The binder covers a largely helical face of a YafQ family toxin, part of a type II toxin-antitoxin system from an unclassified Bifidobacterium. Aromatic and aliphatic side chains from the helices and a neighbouring strand lie among charged residues and the start of the chain. The binder is an antibody Fv.

Target: MYELSFSKEFLRDAKKLKKKHYDMGKLYEVFHVLERGDAETLRRKYRDHQLKGDLKAYRELHVEADWLLIYRVEENILLITLMRTGSHDQLLR

Starting design: VH: EVQLVESGGGLIQPGGSLRLSCAASGLTLSDNNMSWVRQAPGKGLEWVSVLLKEGLSNYAGSVKGRFTISRDNSKNTLYLQMNSLRAEDTAVYYCARVKQKRGMDVWGQGTTVTVSS VL: DIQMTQSPSSLSASVGDRVTITCRASQSIRNALNWYQQKPGKAPKLLIYAASSLQSGVPSRFSGSGSGTDFTLTISSLQPEDFATYYCQQDASIFSTTFGPGTKVDIK

A model of the two together, with the target as the first chain:
């Protein structure tokens, strides 16, 4: 099982989404899938993929249609760092 | 010595609101994950909510939208705000410290909430 | 959601008996299972964490085993102070947990 770590940027993003009344339970379901390393569910249900170019150290999944989660995996220590979450527009910068 | 002491329980009518407190000593709430667990009379343990040291929180489906977990770090006190109370919320409410991968290792004595007409 | 069941729901036993309680998860939780003891009017007490690790201060007659979906709590020689209700709990995610329904151990 992977351990989760939360960046400062992620925590700010999550606070904004909570204030906008997003269903945070959907995000926490994704955390459980990440913690257990269920790659098939990530790919099929959440459309998980590696980002390209300068961001290829990161992965992106869809909590739902316009709700992204960007994260990094350190396989050697089984650590997942949650980097950003929110809509495409919020995360473009 | 680590100690958790709940308070704020009582008798309330359906639809009412109540705030539970959990005063901590011997541990710092901002450094620990905390949880509320309840037990209806004659029933088993039911997880209610968690608050991570980082400030993220989650709730059981049965209380989501009605209950809010929070803390006041200056008072070293955890809270459970309970709104729109129902008869099925009648229980003893415990606060507990959650250690990642090591369970709930410190519990309070509980405070009783009774929701009755 | 991960559902937890326990078997039996209750049992009667004598001091000195070997007691075995089982817990089953609706999906694999690897070793993310804890056991608690609760006496009437008291808060639960953690006995076992990570399926088989004994919590500090808990007598060695308590042991846990299993992984995946099937788990067992064993009391090798039941003592008078062990008459209580026992709960399993899955903690596969820090954000969500589920307790089993409990197993009551009564004096015969």
């Amino acid at each position: 099982m992977y351990e989760l770590s939360f960046s400062k940027e992620f925590l700010r993003d999550a606070k904004k989404l909570k204030k906008k009344h997003y269903d945070m339970g959907k995000l926490y379901e994704v955390f459980h899938v990440l913690e257990r390393g269920d790659a098939e569910t990530l790919r099929r249900k959440y459309r998980d993929h590696q980002l390209k170019g300068d961001l290829k150290a990161y992965r992106e999944l869809h909590v739902e249609a316009d709700w992204l989660l960007i994260y990094r995996v350190e396989e050697n220590i089984l650590l997942i760092t949650l980097m950003r979450t929110g809509s495409h527009d919020q995360l473009l910068r | 010595e680590v100690q958790l002491v709940e308070s704020g329980g009582g008798l309330i009518q359906p639809g009412g609101s109540l705030r539970l407190s959990c005063a901590a000593s011997g541990l710092t709430l901002s450094d620990n994950n905390m949880s509320w667990v309840r037990q209806a009379p004659g029933k088993g343990l039911e997880w209610v909510s968690v608050l991570l040291k980082e400030g993220l929180s989650n709730y059981a489906g049965s209380v989501k939208g009605r209950f809010t977990i929070s803390r006041d770090n200056s008072k070293n006190t955890l809270y459970l705000q309970m709104n729109s109370l129902r008869a099925e919320d009648t229980a003893v409410y415990y606060c507990a410290r959650v250690k990642q991968k090591r369970g709930m290792d410190v519990w309070g004595q509980g405070t009783t909430v009774t929701v009755s007409s | 959601d991960i559902q937890m069941t326990q078997s039996p729901s209750s049992l009667s036993a004598s001091v000195g008996d070997r007691v075995t309680i089982t817990c089953r998860a609706s999906q694999s939780i690897r070793n993310a299972l804890n056991w608690y003891q609760q006496k009437p009017g008291k808060a639960p007490k953690l006995l076992i964490y990570a399926a088989s690790s004994l919590q500090s201060g808990v007598p060695s007659r308590f042991s846990g085993s299993g992984s995946g979906t099937d788990f067992t709590l064993t009391i090798s020689s039941l003592q008078p102070e062990d008459f209580a209700t026992y709960y399993c709990q899955q903690d596969a995610s820090i954000f969500s947990t589920t307790f089993g329904p409990g197993t009551k151990v009564d004096i015969k």

Binder residues are labelled heavy or light and numbered sequentially along each chain; unlabelled residues belong to the target. Nothing here was measured: every structure and effect comes from a model's prediction.

What happens when light A32G in CDR-L1 is combined with light A92V in CDR-L3?

Result: Predicted affinity is lower. Light A32 has no steady contact, and light A92 only grazes M1, H32 and E35. The candidate has no reliable pose, so added flexibility and added bulk cannot be told apart as causes.

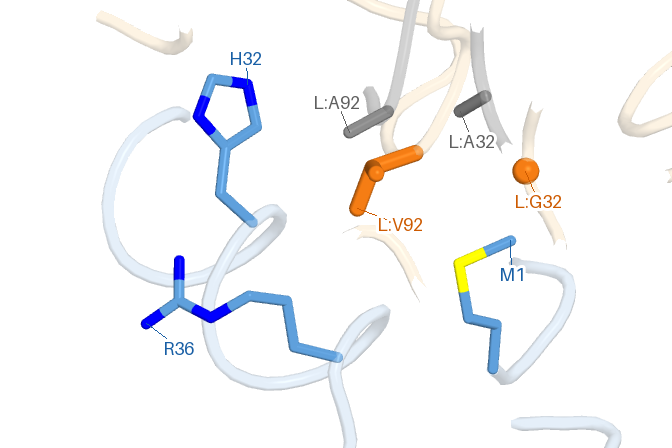
Light A32G and A92V near M1, H32 and R36, with old side chains gray, new ones orange and target residues blue. Dashes in these pictures mark polar contacts in a single prediction; a bond that most other predictions lack is treated as absent in the text.

How does the starting design fare with heavy E54L in CDR-H2 and light F95Y in CDR-L3?

Result: It comes out behind in the prediction. Heavy E54 lies against F6 and L11, and light F95 against F6, Y28 and F31. The new hydroxyl may suit that nonpolar patch poorly, but the model cannot place this candidate confidently, and either replacement could be responsible.

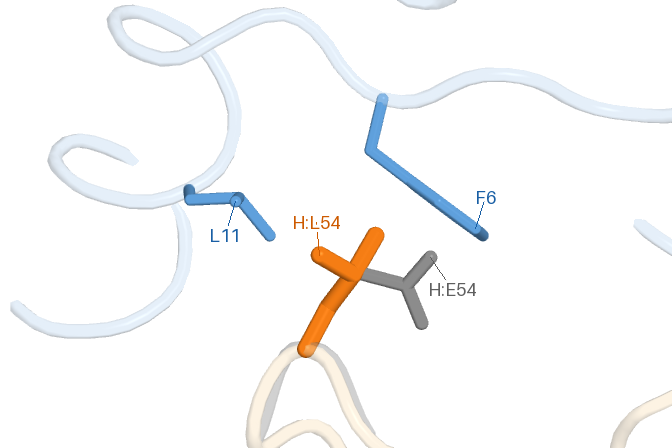
Heavy E54L beside F6 and L11, laid onto the earlier design's pose.

What does heavy Q100E do in CDR-H3?

Result: It gives a lower predicted affinity. The glutamine just brushes E3, so a glutamate would bring like charges together. Repulsion is plausible, though no dependable pose confirms it.

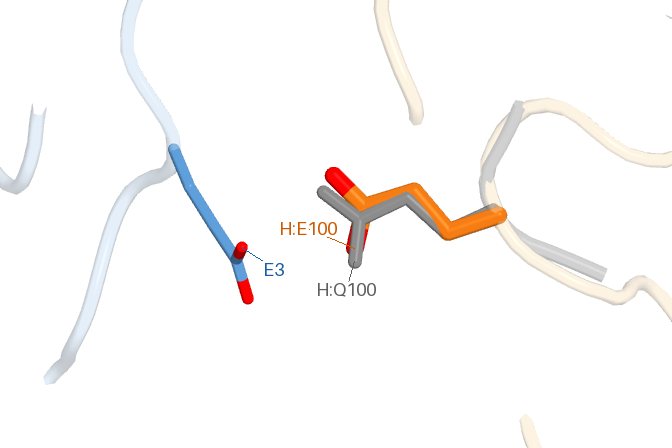
Heavy Q100E near E3.

How do heavy L52Y and S57M fare together in CDR-H2?

Result: The pair falls behind in the prediction. Heavy L52 rests on F6, and the backbone of heavy S57 hydrogen-bonds to Y28. Both replacements are larger and might crowd the loop, but the resulting pose is uncertain.

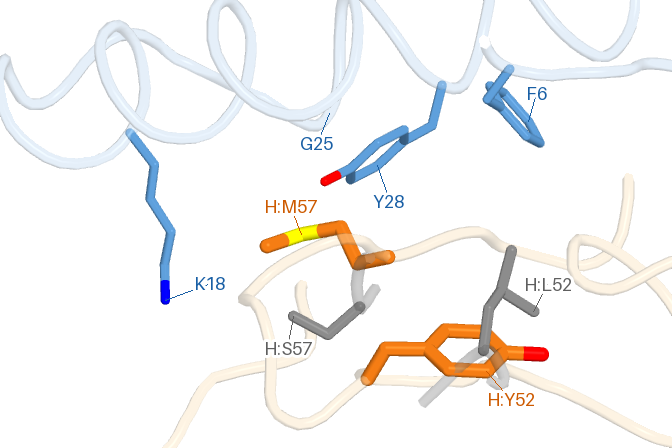
Heavy L52Y and S57M with F6, K18 and Y28.

What is the effect of light A92P?

Result: Predicted affinity is essentially unchanged, and the starting design is kept. Alanine skims M1, H32 and E35, and proline only E35. This marginal position seems to accept a compact ring without profiting from it.

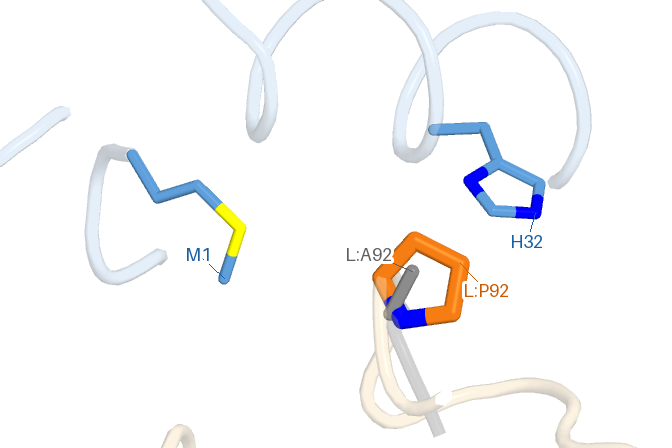
Light A92P near M1 and H32.

What follows from heavy K101R in CDR-H3 together with light F95V?

Result: Predicted affinity is much higher, and this becomes the best design so far. Heavy R101 reaches M1, where lysine had no steady contact. Light V95 gives up F6 but keeps Y28 and F31. Heavy L56 now touches F31 and light I94 touches E35, while light S93 loses its hydrogen bond to E35. The smaller valine may let the loops settle closer, although neither replacement is tested alone.

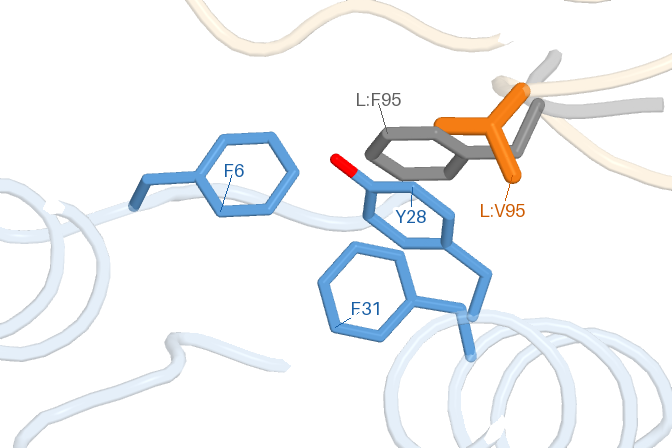
Light F95V with F6, Y28 and F31.

With both carried forward, what does heavy N58L do in CDR-H2?

Result: The candidate comes out far behind in the prediction. The asparagine sits against Y28, and with leucine no convincing pose emerges. The two are similar in size, so the amide's polarity or flat shape may matter.

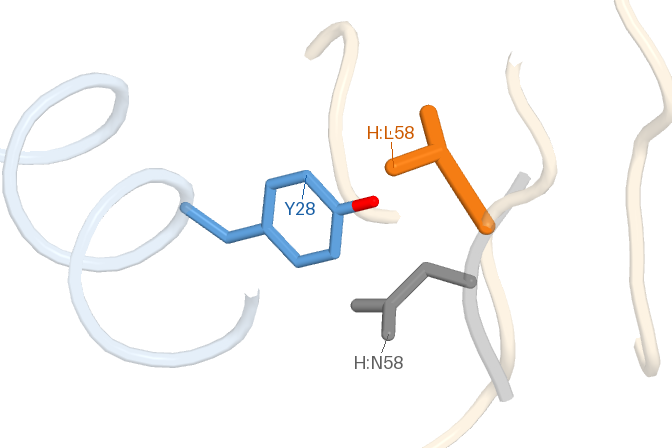
Heavy N58L beside Y28.

How does light A92K compare with the best design so far?

Result: Its predicted affinity is much lower. The alanine only just reaches H32 and E35. Lysine might pair with E35, but the complex is no longer placed with confidence. Since proline was tolerated earlier, length or charge is the likelier problem.

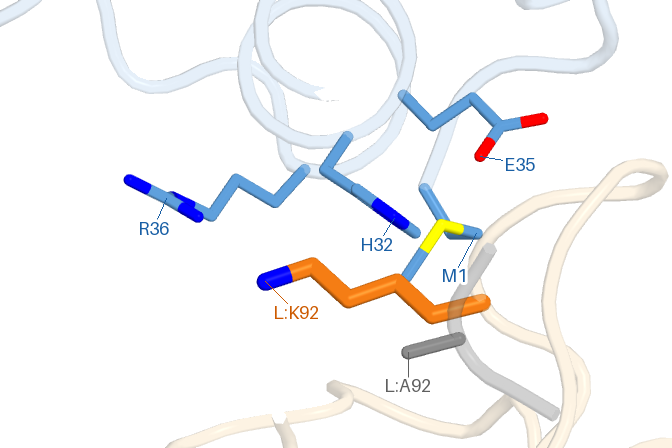
Light A92K near H32, E35 and R36.

What if heavy N58L is paired with light R30Y in CDR-L1?

Result: Predicted affinity is far lower. Beforehand, heavy N58 touches Y28, while light R30 touches M1 and hydrogen-bonds to the R36 backbone. Afterwards the pose is unreliable. Heavy N58L does this alone, so little can be learned about the tyrosine.

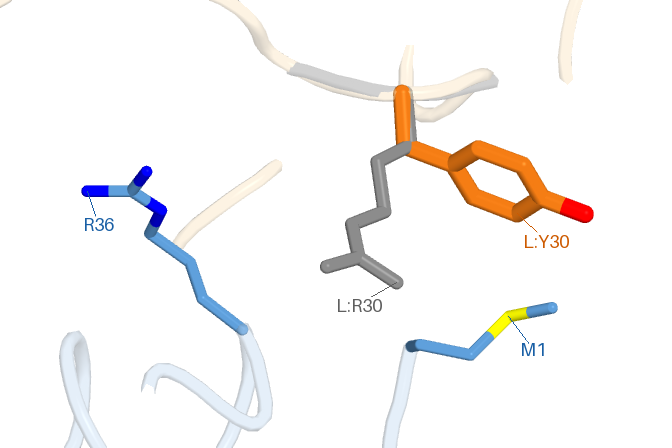
Light R30Y near M1 and R36, laid onto the earlier design's pose.

What does heavy E54Q change?

Result: The prediction puts it behind. Glutamine lies against F6 and L11 just as glutamate does, so the contacts do not explain the loss. The negative charge may help through longer-range attraction or loop shape.

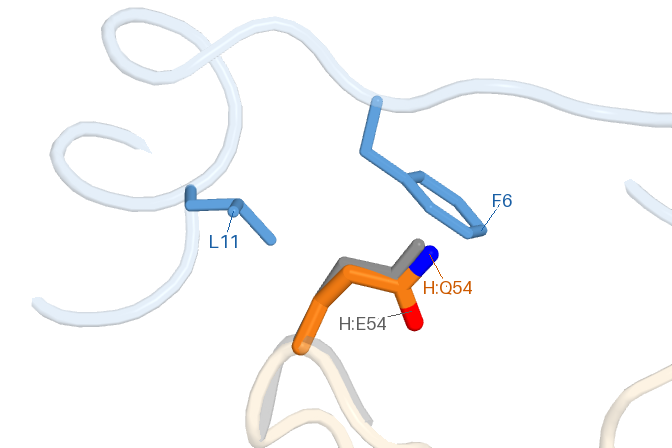
Heavy E54Q beside F6 and L11.

How does heavy N58S fare?

Result: It has a much lower predicted affinity. Serine still touches Y28, but the hydrogen bond from light R30 to the R36 backbone disappears. With neither leucine nor serine standing in for it, asparagine probably supplies both a suitable size and a polar end.

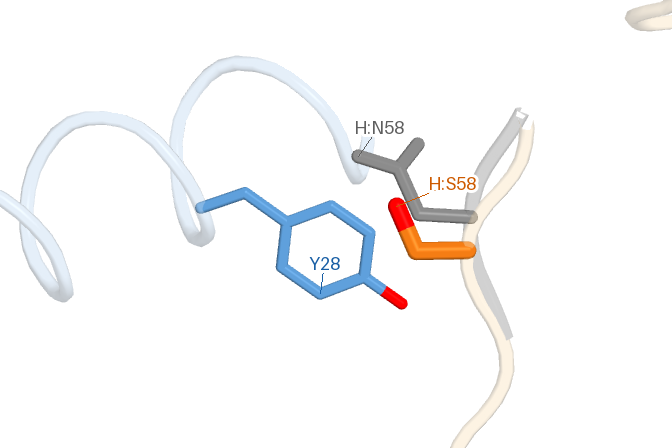
Heavy N58S beside Y28.

What comes of heavy L52G with heavy S57D?

Result: This candidate lands far behind in the prediction. Glycine loses the leucine's contact with F6. The aspartate keeps the backbone hydrogen bond to Y28 and adds a salt bridge to K18, so the contacts point to the missing leucine as the cost.

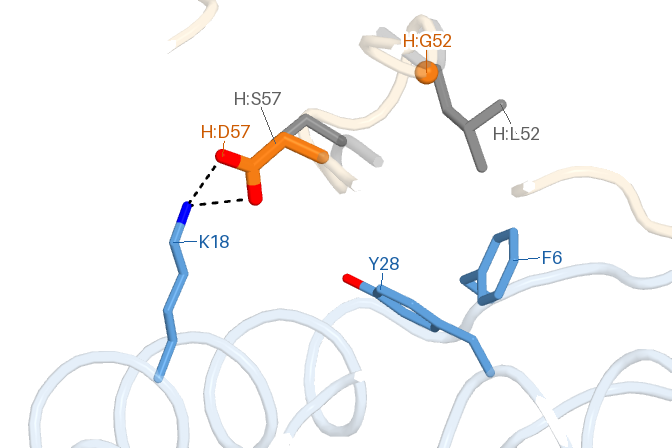
Heavy L52G and S57D with F6, K18 and Y28.

And heavy S57D on its own?

Result: Predicted affinity is higher, making this the best design so far. Aspartate again pairs with K18 and keeps the bond to Y28, and the added charge pair probably explains the gain. The comparison also pins the previous loss on heavy L52G, which leaves no side chain to cover F6.

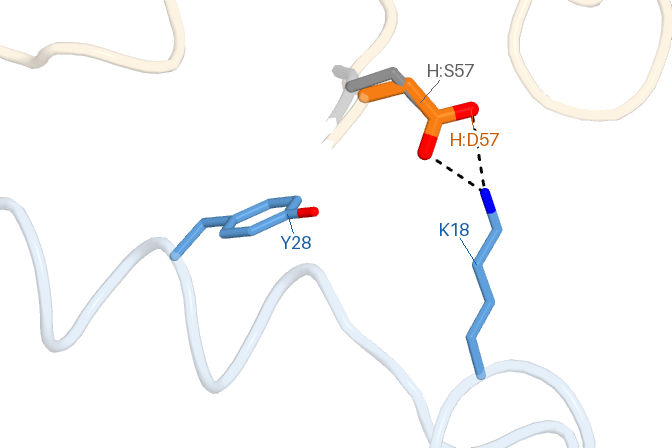
Heavy S57D with K18 and Y28.

Starting from that design, what does heavy D57L do?

Result: It comes out well behind in the prediction. The backbone bond to Y28 survives, but leucine cannot form the salt bridge with K18. A new contact between heavy Q100 and E3 evidently does not compensate.

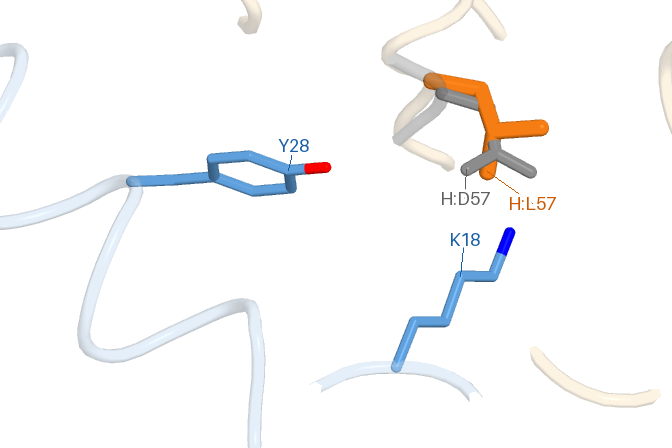
Heavy D57L with K18 and Y28.

How do light R30Y and light I94T, in CDR-L3, fare together?

Result: They come out ahead in the prediction, and both join the best design so far. Light T94 keeps the backbone hydrogen bond to E35 and adds another through its hydroxyl, a natural partner for a carboxylate. Light Y30 keeps the M1 contact and bonds to the R36 backbone, as arginine does in some earlier models. The credit cannot be divided from this pair alone.

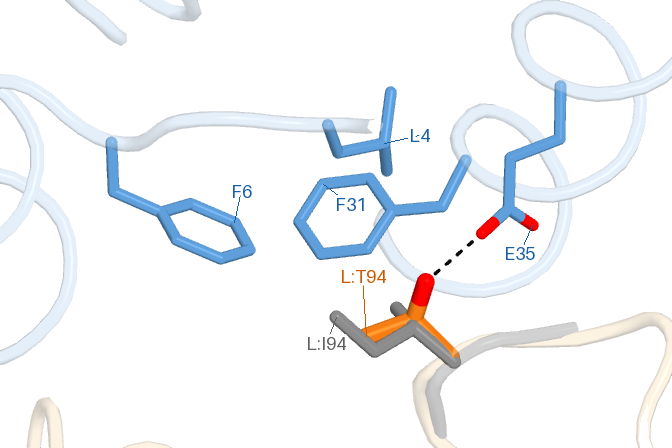
Light I94T near F31 and E35.

What happens with heavy D57N and light Y30K?

Result: Predicted affinity is lower. The salt bridge to K18 becomes a neutral hydrogen bond, while light K30 retains the contacts with M1 and R36. The lost charge is the likelier cause, though the lysine may contribute.

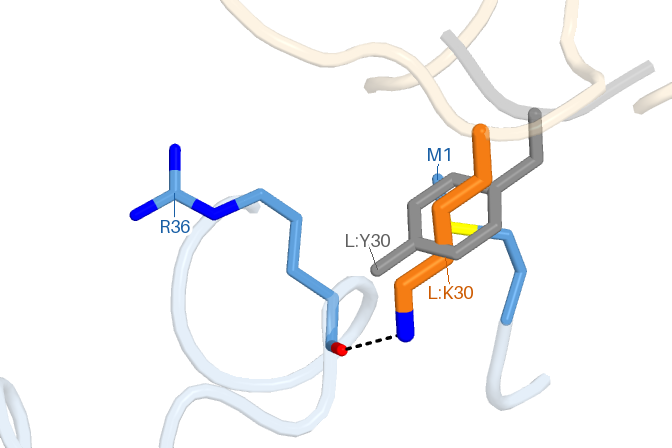
Light Y30K near M1 and R36.

What is the effect of light Y30V?

Result: The prediction is about level, so tyrosine stays. Valine touches M1 but makes no bond to R36. That bond therefore seems dispensable, which hints that light I94T supplied much of the earlier gain.

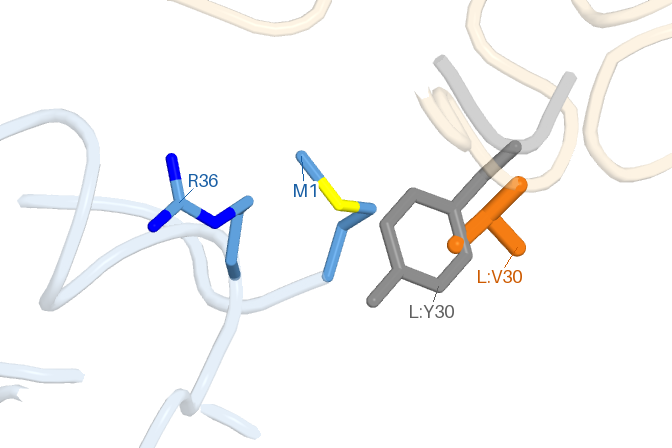
Light Y30V near M1 and R36.

How does heavy L56Y in CDR-H2 fare with light Y30E?

Result: Predicted affinity is much lower. Heavy L56 nestles among F6, L11 and F31, and light Y30 meets M1 and R36; the candidate has no trustworthy pose. Tyrosine may overfill the leucine's pocket, but the glutamate cannot be ruled out.

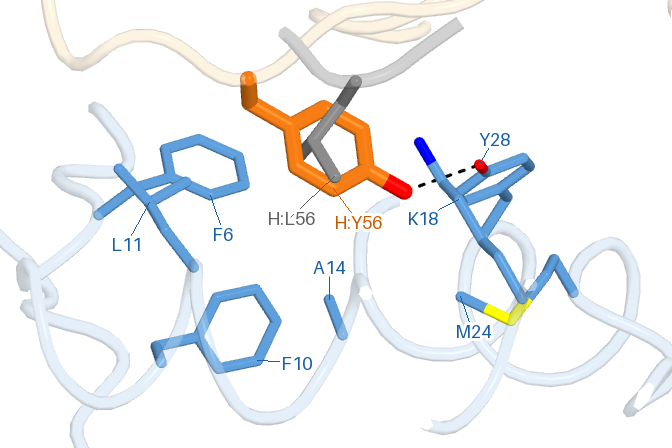
Heavy L56Y among F6, L11, A14 and Y28.

The best design overall carries heavy S57D and K101R with light R30Y, I94T and F95V. Its predicted affinity is far higher than that of the start, and its interface is modelled confidently.

Final design: VH: EVQLVESGGGLIQPGGSLRLSCAASGLTLSDNNMSWVRQAPGKGLEWVSVLLKEGLDNYAGSVKGRFTISRDNSKNTLYLQMNSLRAEDTAVYYCARVKQRRGMDVWGQGTTVTVSS VL: DIQMTQSPSSLSASVGDRVTITCRASQSIYNALNWYQQKPGKAPKLLIYAASSLQSGVPSRFSGSGSGTDFTLTISSLQPEDFATYYCQQDASTVSTTFGPGTKVDIK

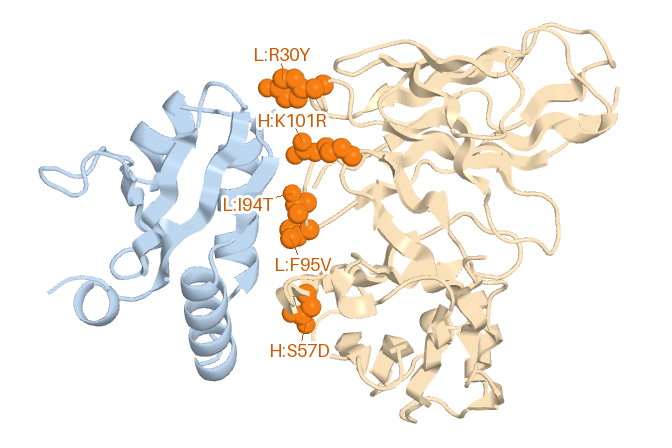
The final complex, with the target pale blue, the binder pale orange and the side chains that differ from the start as orange spheres.

For this target, the predictions favor moderately sized aliphatic side chains over the patch formed by F6, L11, Y28 and F31: leucine at heavy 52 and 56, and valine at light 95. Beside these, they favor glutamate at heavy 54 and asparagine at heavy 58, against Y28.

Around the patch, they favor complementary polar groups. Aspartate at heavy 57 pairs with K18, and threonine at light 94 hydrogen-bonds to E35. In the final model, arginine at heavy 101 touches M1, bonds to the Y2 backbone and forms a salt bridge with E35. Light 30 needs only a side chain such as tyrosine or valine against M1, and light 92 is best kept compact.

The predictions argue against stripping the side chain from heavy 52, removing the charge at heavy 54 or 57, putting leucine or serine at heavy 58, placing an acid at heavy 100 near E3, or putting lysine at light 92. Tyrosines on the nonpolar patch also fare poorly, though each is seen only alongside another replacement.